The target is a bacterial thioesterase of the PaaI family, a group of enzymes with the hotdog fold. The site combines an exposed strand near the N-terminus with the largely nonpolar face of a neighbouring helix.

Target sequence: MEAQSFSGVLGLHFTRATEDEVLAELTVSERHHQPYGVVHGGVYASIIETLASVGAGVRAFALNKTVLGLENHTSFLRAVRQGRLRARGTPLSRGRRSQVWEVAIQDDSGALVATGRVRLLLLDPEAQVAGTTLGFARNPATATGSAKTTDSTARRDQGKGETP

Starting design, a 67-residue minibinder: MEEKPIFTIEVIYKDGIADIRVYRNDEDEPISEAKIKSKEAAVNAVKFLRELFEDQGEVKVKIRNED

Predicted starting complex, target first:
């Protein structure tokens, strides 16, 4: 109940978050294990996605853009059972509409245990993706408008089902 | 059982630029920093940084104006 984000659920702790470098750590516990007692591959992919999203986001949100992950290519190089994972993300490519970030994950010995690349789109506020408007909420009175919200004549009892 | 860190998001407005830095506990070096030329964009950046760190510990925001 204490975590409210995916990075919090993972136990991923950021130690640096700038537009040029993101550092984070994760202490392995049983919640990260697959049935054979090694860290699940999905954990590595999730770390890599999260660092890339944070790095792209640090500058993008300040420029009033949102960030959406498009592709995640992750290679799993070594099995890990315990200890600490250290992740470092750096930009590989930055353009007007997209960024590619490279992330490497090391164990306590410094051995590379996973690496990956994430392509991210940079979108203007209020852009729609798959029928969903992305970005931070703005003044509700100036919300968009015309298109999708006008269906809400049945607003009351259906509630606003906008729960997280 | 372990104490959660405190993250301080410091925003210093000077000469039309928001200098934003995040400090963990009493550390001298910021863990995040950005310089932003728009007050609206600075507000958005602070919101992003607050959300990033609030699952790791307590977040405080300090805003100053300097000439």
């Amino acid at each position: 109940m204490e975590a409210q984000s995916f990075s919090g659920v993972l136990g991923l702790h950021f130690t640096r978050a700038t537009e040029d470098e993101v550092l984070a750590e994760l202490t392995v516990s049983e919640r990260h294990h697959q049935p054979y007692g090694v860290v699940h591959g999905g954990v590595y992919a999730s770390i890599i996605e999260t660092l890339a999203s944070v790095g792209a986001g640090v500058r993008a949100f300040a420029l009033n853009k949102t960030v959406l992950g498009l592709e995640n290519h992750t290679s799993f190089l070594r099995a890990v059972r315990q200890g600490r994972l250290r992740a470092r993300g750096t930009p590989l490519s930055r353009g007007r509409r997209s960024q590619v970030w490279e992330v490497a994950i090391q164990d306590d010995s410094g051995a590379l245990v996973a690496t990956g690349r994430v392509r991210l789109l940079l979108l203007d506020p209020e852009a729609q993706v798959a029928g969903t408007t992305l970005g931070f909420a703005r003044n509700p009175a100036t919300a968009t408008g015309s298109a999708k919200t006008t269906d809400s004549t049945a607003r009351r009892d259906q509630g606003k089902g906008e729960t997280p | 059982m372990e104490e959660k860190p405190i993250f301080t998001i410091e925003v210093i407005y000077k000469d039309g630029i928001a200098d934003i830095r995040v400090y963990r506990n009493d550390e001298d070096e910021p863990i995040s920093e950005a310089k932003i030329k728009s007050k609206e964009a600075a507000v958005n950046a602070v919101k992003f940084l607050r959300e990033l760190f609030e699952d790791q510990g307590e977040v405080k925001v300090k805003i100053r104006n300097e000439d």

Every structure here is computed, and every verdict on binding comes from a prediction of the interface, with nothing measured. Each variant is built on the best design so far, called the reference, and all swaps are in the binder.

At the start, the binder's third strand meets the target's strand, with a backbone hydrogen bond from Ile31 to target Ala17. On the binder's first helix, Phe48 lies across target Val54, Gly57, Val58 and Phe61, Leu52 touches target Phe14 and Val54, and Gln56 reaches target His13 and Phe14.

With I31L in place, the binder is predicted to match the reference. Ile31 rests against target Thr15. Leucine gives up that contact as the pose shifts, but keeps the backbone hydrogen bond to target Ala17, which suggests that the main chain matters more here than the side chain's branching. The swap is not kept.

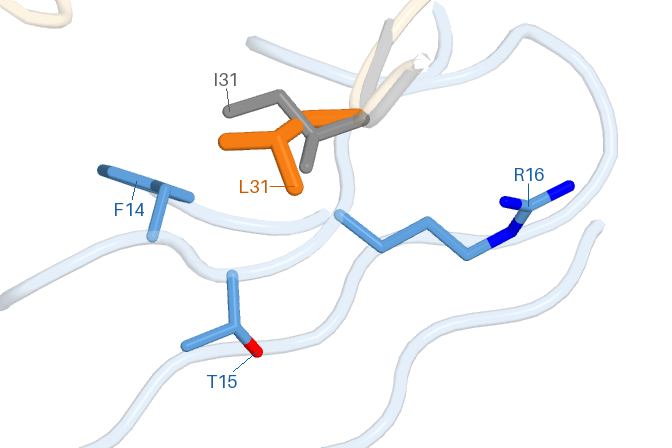
I31L near target Phe14, Thr15 and Arg16, with the old binder laid onto the new pose; close-ups show the old side chain in gray, the new one in orange and target residues in blue. Only one of the repeated predictions is pictured each time, with dashes for its possible hydrogen bonds; the text goes by what most predictions agree on, which may be fewer bonds.

L49F, compared with the reference, is predicted to enhance affinity. Leu49, on the first helix, has no lasting contact with the target, whereas phenylalanine reaches target Val58. The larger ring probably extends the nonpolar surface beside binder Phe48, outweighing a lost contact between binder Ser32 and target Ala17. This variant becomes the reference.

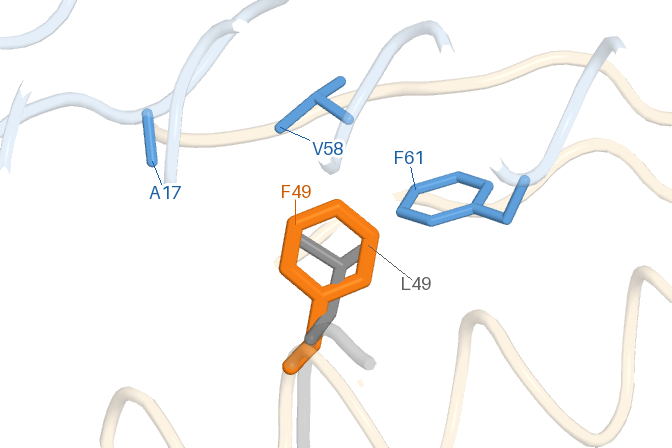
L49F with target Ala17, Val58 and Phe61.

P30D renders the binder less potent in the prediction. Pro30, in the loop before the third strand, only grazes target Arg16. Aspartate makes a backbone hydrogen bond to that arginine, and binder Ile31 gains contact with it too, so the contacts do not explain the loss. Proline may usefully stiffen the loop, and it stays.

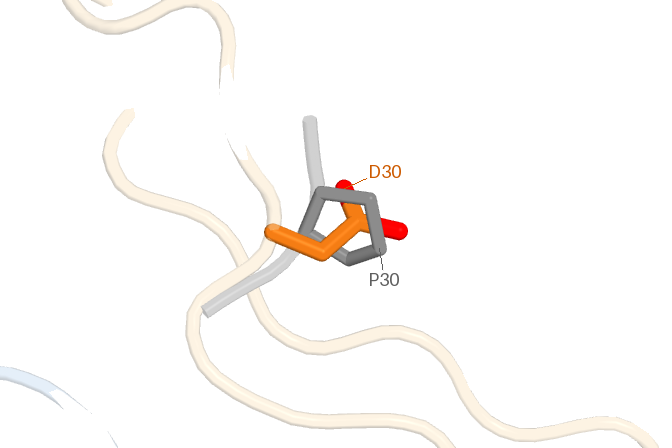
P30D, with the old binder laid onto the new pose and no target residue close enough to be drawn.

S32A/A41G against the reference: predicted equivalent. On the third strand, Ser32's hydrogen bond to the backbone of target Ala17 gives way to a nonpolar contact with the same residue, and binder Glu33 now touches target Thr18. Helix position 41 only brushes the area around target Phe61, as either alanine or glycine. The serine's hydrogen bond looks replaceable, but the reference stands.

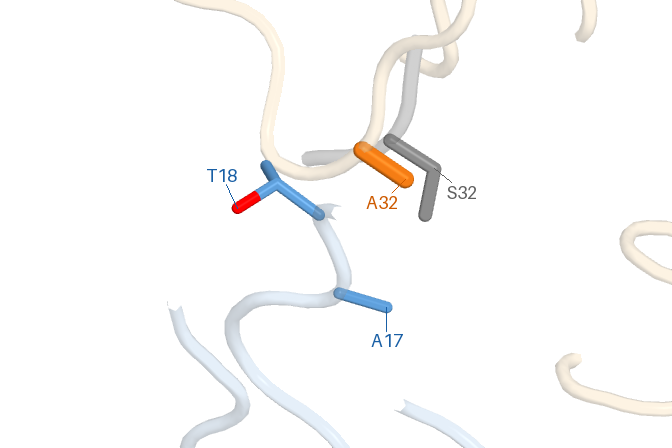
S32A with target Ala17 and Thr18.

With S32Y/I36A/K47H in place, the binder is predicted to fall far short of the reference. No reliable pose emerges, so only the old contacts can be read. Ser32 sits right against target Ala17, where a tyrosine may not fit. Ile36 covers target Phe61 and Ala62, while Lys47 hardly reaches target Ala137. Crowding between the strands is plausible, though the swaps cannot be separated, and all are dropped.

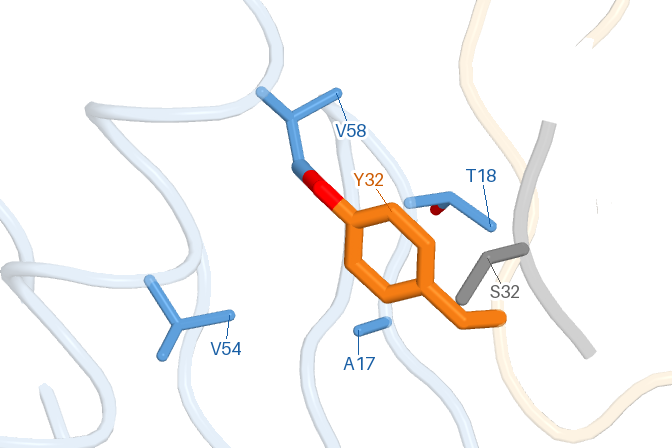
S32Y with target Ala17, Thr18, Val54 and Val58.

K47M/D55Y/Q56I is predicted to reduce affinity sharply, and the model cannot place the binder with confidence. In the reference, Asp55 hydrogen-bonds to target Ser5 and the backbone of Gln4, while Gln56 lies against target His13 and Phe14 and hydrogen-bonds to the Phe14 backbone. Lys47 is peripheral. Bulky, more hydrophobic residues at 55 and 56 probably suit this polar end of the interface poorly. The reference is unchanged.

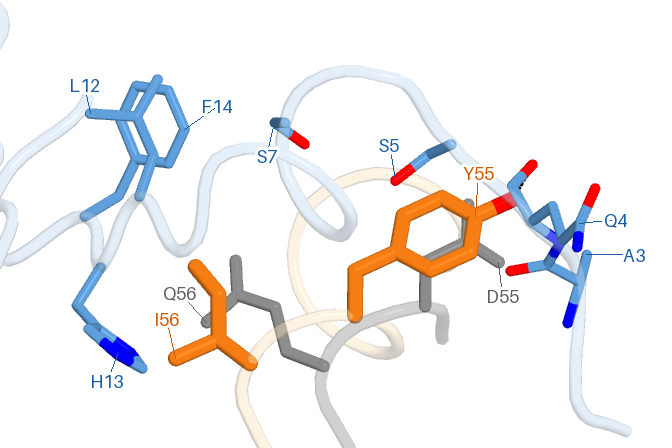
D55Y and Q56I with target Gln4, Ser5, His13, Phe14 and nearby residues.

I31E/F48Y renders the binder far less potent by prediction, again without a dependable pose. Glutamate puts a charge where Ile31 touches target Thr15. Tyrosine adds a hydroxyl to a ring that nestles among target Val54, Gly57, Val58, Phe61 and Phe136. Polar groups are costly to bury without partners, and either swap could be responsible. Neither is kept.

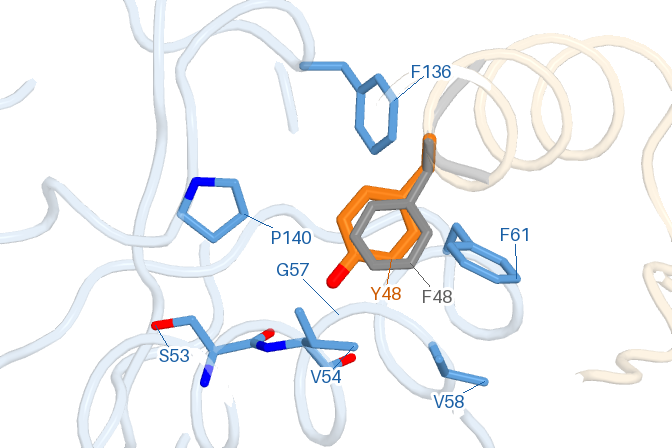
F48Y with target Val54, Gly57, Val58, Phe61 and Phe136, the variant laid onto the earlier design's pose.

K4R/E51Q/Q56G against the reference: predicted worse. Binder loop position 4 has no stable contact either way, and position 51 loses only a faint touch on target Phe136. Glycine at 56, however, gives up the hydrogen bond and packing with target Phe14 and merely skims His13. The pose shifts, and binder Asp55 loses its bond to target Gln4. The missing glutamine is the likeliest cause, and the variant is set aside.

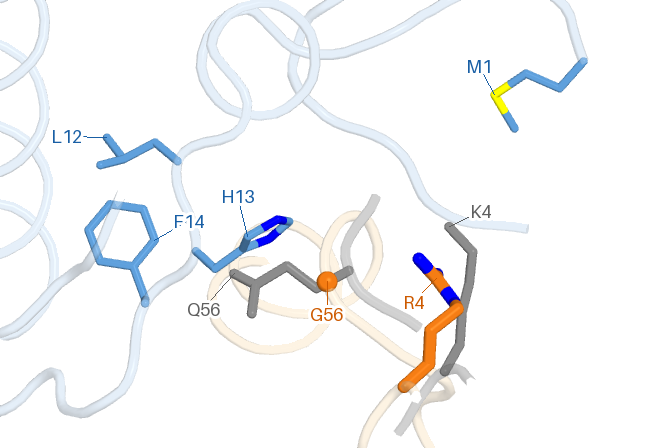
Q56G and K4R with target Met1, Leu12, His13 and Phe14.

With A34F/Q56V in place, the binder is predicted to underperform the reference by a wide margin, and its placement is uncertain. Ala34, on the third strand, has no regular target contact, but a phenylalanine may need more room than exists there. Valine cannot supply Gln56's side-chain hydrogen bond to target Phe14, and its branched shape is unfavorable in a helix. Blame cannot be assigned, and both swaps are discarded.

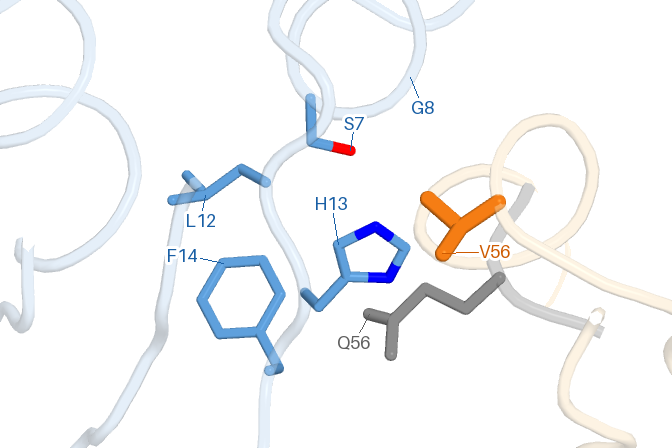
Q56V with target Ser7, Gly8, Leu12, His13 and Phe14.

L52A, compared with the reference, is predicted to reduce affinity greatly, leaving no trustworthy pose. Leu52 bridges target Phe14 on the strand and Val54 on the helix. Alanine presumably leaves a hollow between these nonpolar side chains. As the only swap, it shows how heavily the modelled interface depends on this leucine, which stays.

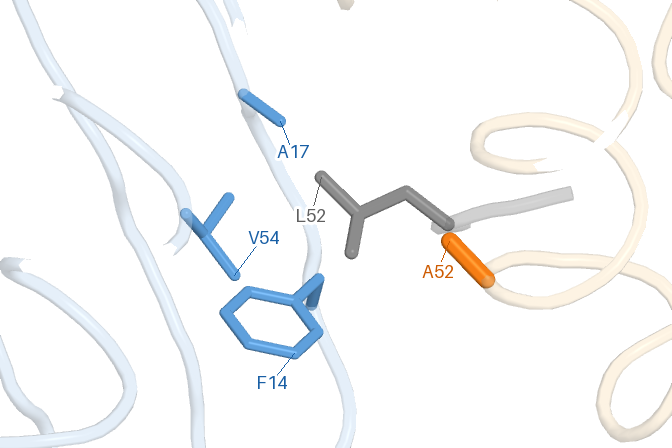
L52A with target Phe14, Ala17 and Val54.

R24Q/Q56N renders the binder less potent in the model. Arg24, on the second strand, has only a slight touch on target Thr15 to lose. Asn56 contacts and hydrogen-bonds to target His13 but no longer engages Phe14. Binder Ile36 also loses target Ala62, and Asp55 its bond to target Gln4. Asparagine keeps the amide but is one carbon shorter, so reach probably matters as well as polarity. The reference holds.

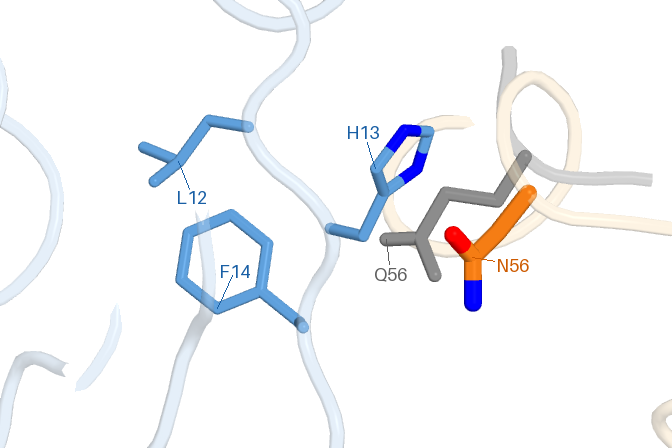
Q56N with target Leu12, His13 and Phe14.

S32T against the reference: predicted equivalent. Threonine retains the hydroxyl and the hydrogen bond to the backbone of target Ala17, so an extra methyl seems to fit. Elsewhere, binder Asn44 gains contact with target Phe136, while Ile36 loses packing against target Ala62 and Gln56 against target Phe14. Ser32 remains.

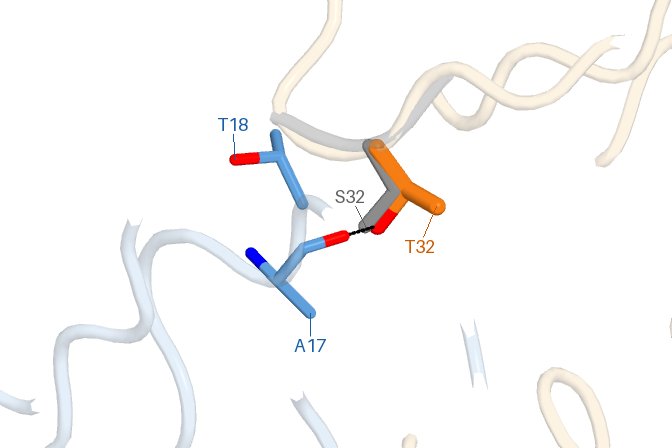
S32T with target Ala17 and Thr18.

With F48L in place, the binder is predicted to underperform the reference. Phenylalanine spans target Val54, Gly57, Val58, Phe61 and Phe136, whereas leucine retains only Phe61, and the pose shifts. Being hydrophobic is apparently not enough: a broad, flat ring likely suits the shallow surface over target Gly57, which has no side chain. Phe48 stays.

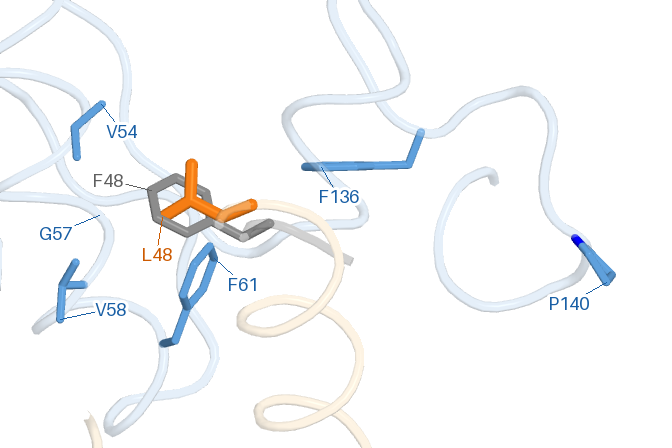
F48L with target Val54, Gly57, Val58, Phe61, Phe136 and Pro140.

I36S/N44S, compared with the reference, is predicted to enhance affinity. Ser36 keeps the isoleucine's contact with target Phe61 but not Ala62, and helix position 44 goes from no persistent contact to brushing Phe61. In the shifted pose, binder Lys35 forms a backbone-to-backbone hydrogen bond with target Ala62, and Ser32 regains packing against target Ala17, though Asp55 loses its bond to target Gln4. Smaller side chains may let the binder settle closer. Neither swap is tested alone, and both enter the reference.

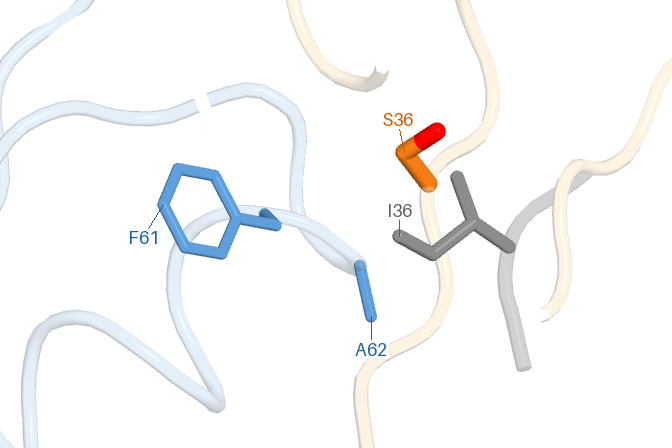
I36S with target Phe61 and Ala62.

S32A/A34T/D55S renders the binder more potent by prediction. Ala32 keeps the packing against target Ala17 without serine's hydrogen bond. Where Ala34 only grazes the target helix, threonine hydrogen-bonds to the backbone of Val58 and touches Ala62. Ser55 surrenders aspartate's bond to target Ser5 and is left skimming Ser7 and Gly8.

The pose moves again. Binder Glu33 pairs its backbone with target Ala17, Ser36 hydrogen-bonds to the backbone of target Ala62, and Ala41 meets target Leu63. Binder Lys35 loses its bond to Ala62, and Ser36 and Ala45 lose target Phe61. Better strand pairing and the threonine's new bond plausibly explain the gain, but the credit belongs to the set, which becomes the reference.

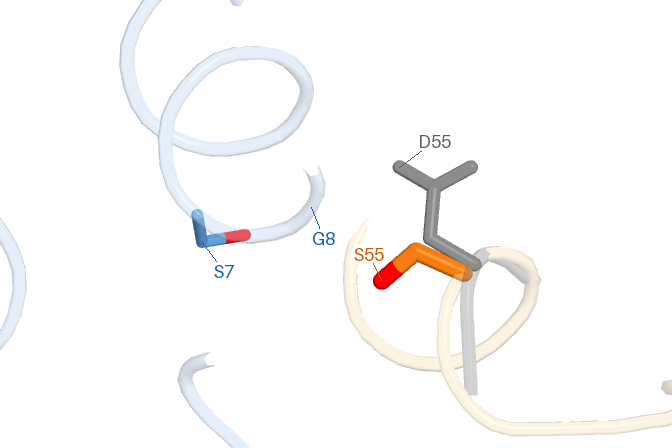
D55S with target Ser7 and Gly8, the old binder laid onto the new pose.

I31V/E40K against the reference: predicted equivalent. Valine preserves the backbone hydrogen bond to target Ala17, as leucine does. On the first helix, Lys40 lies against target Asn64, which glutamate hardly reaches, but this contact and a shift in pose bring no net gain. The swaps are not kept.

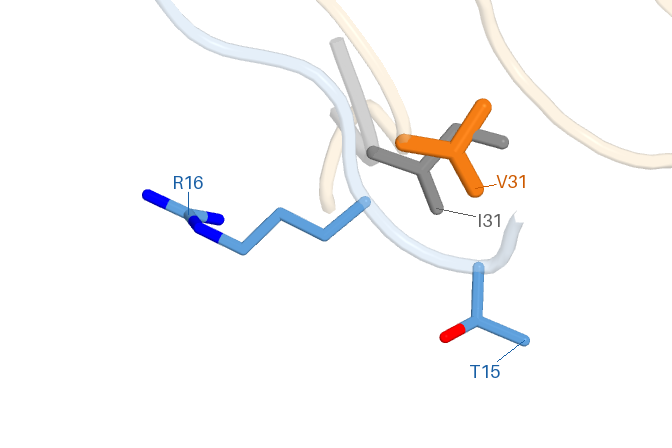
I31V with target Thr15 and Arg16.

The best design overall carries S32A/A34T/I36S/N44S/L49F/D55S. It is predicted to bind far better than the start, with a confidently modelled interface.

Final sequence: MEEKPIFTIEVIYKDGIADIRVYRNDEDEPIAETKSKSKEAAVSAVKFFRELFESQGEVKVKIRNED

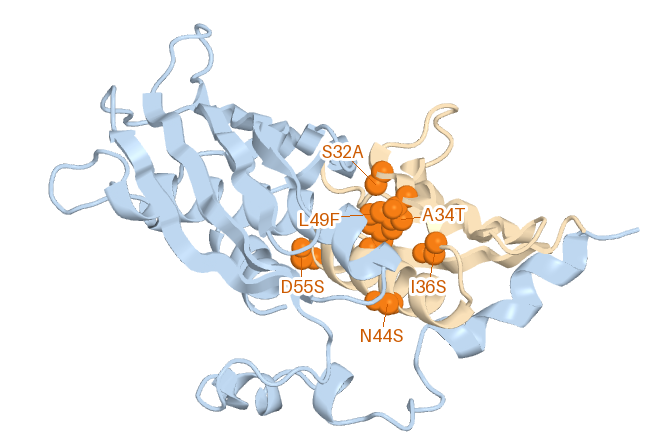
The whole final complex, with the target in pale blue, the binder in pale orange and side chains that differ from the start as orange spheres.

For this target, the predictions favor a nonpolar helix face with phenylalanine at binder 48 over target Val54, Gly57, Val58 and Phe61, leucine at 52 between target Phe14 and Val54, and phenylalanine at 49 on target Val58. Binder Phe53 also contacts target Phe14, though it is never varied. Glutamine is preferred at 56, with the length and amide to reach the backbone of target Phe14. Every variant replacing it fares worse, always alongside other swaps.

Along the third strand, the predictions favor backbone pairing of binder 31 and 33 with target Ala17, with isoleucine, leucine or valine at 31 and a small residue at 32. Small hydroxyl-bearing residues at 34, 36 and 44 accompany hydrogen bonds to the backbone of target Val58, Ala62 and Phe61, respectively. The predictions argue against shrinking binder 48 or 52 and against aspartate in place of Pro30. Less certainly, since these swaps come only in combination, they discourage aromatic bulk at 32, 34 or 55, a charge at 31 and a hydroxyl on the ring at 48.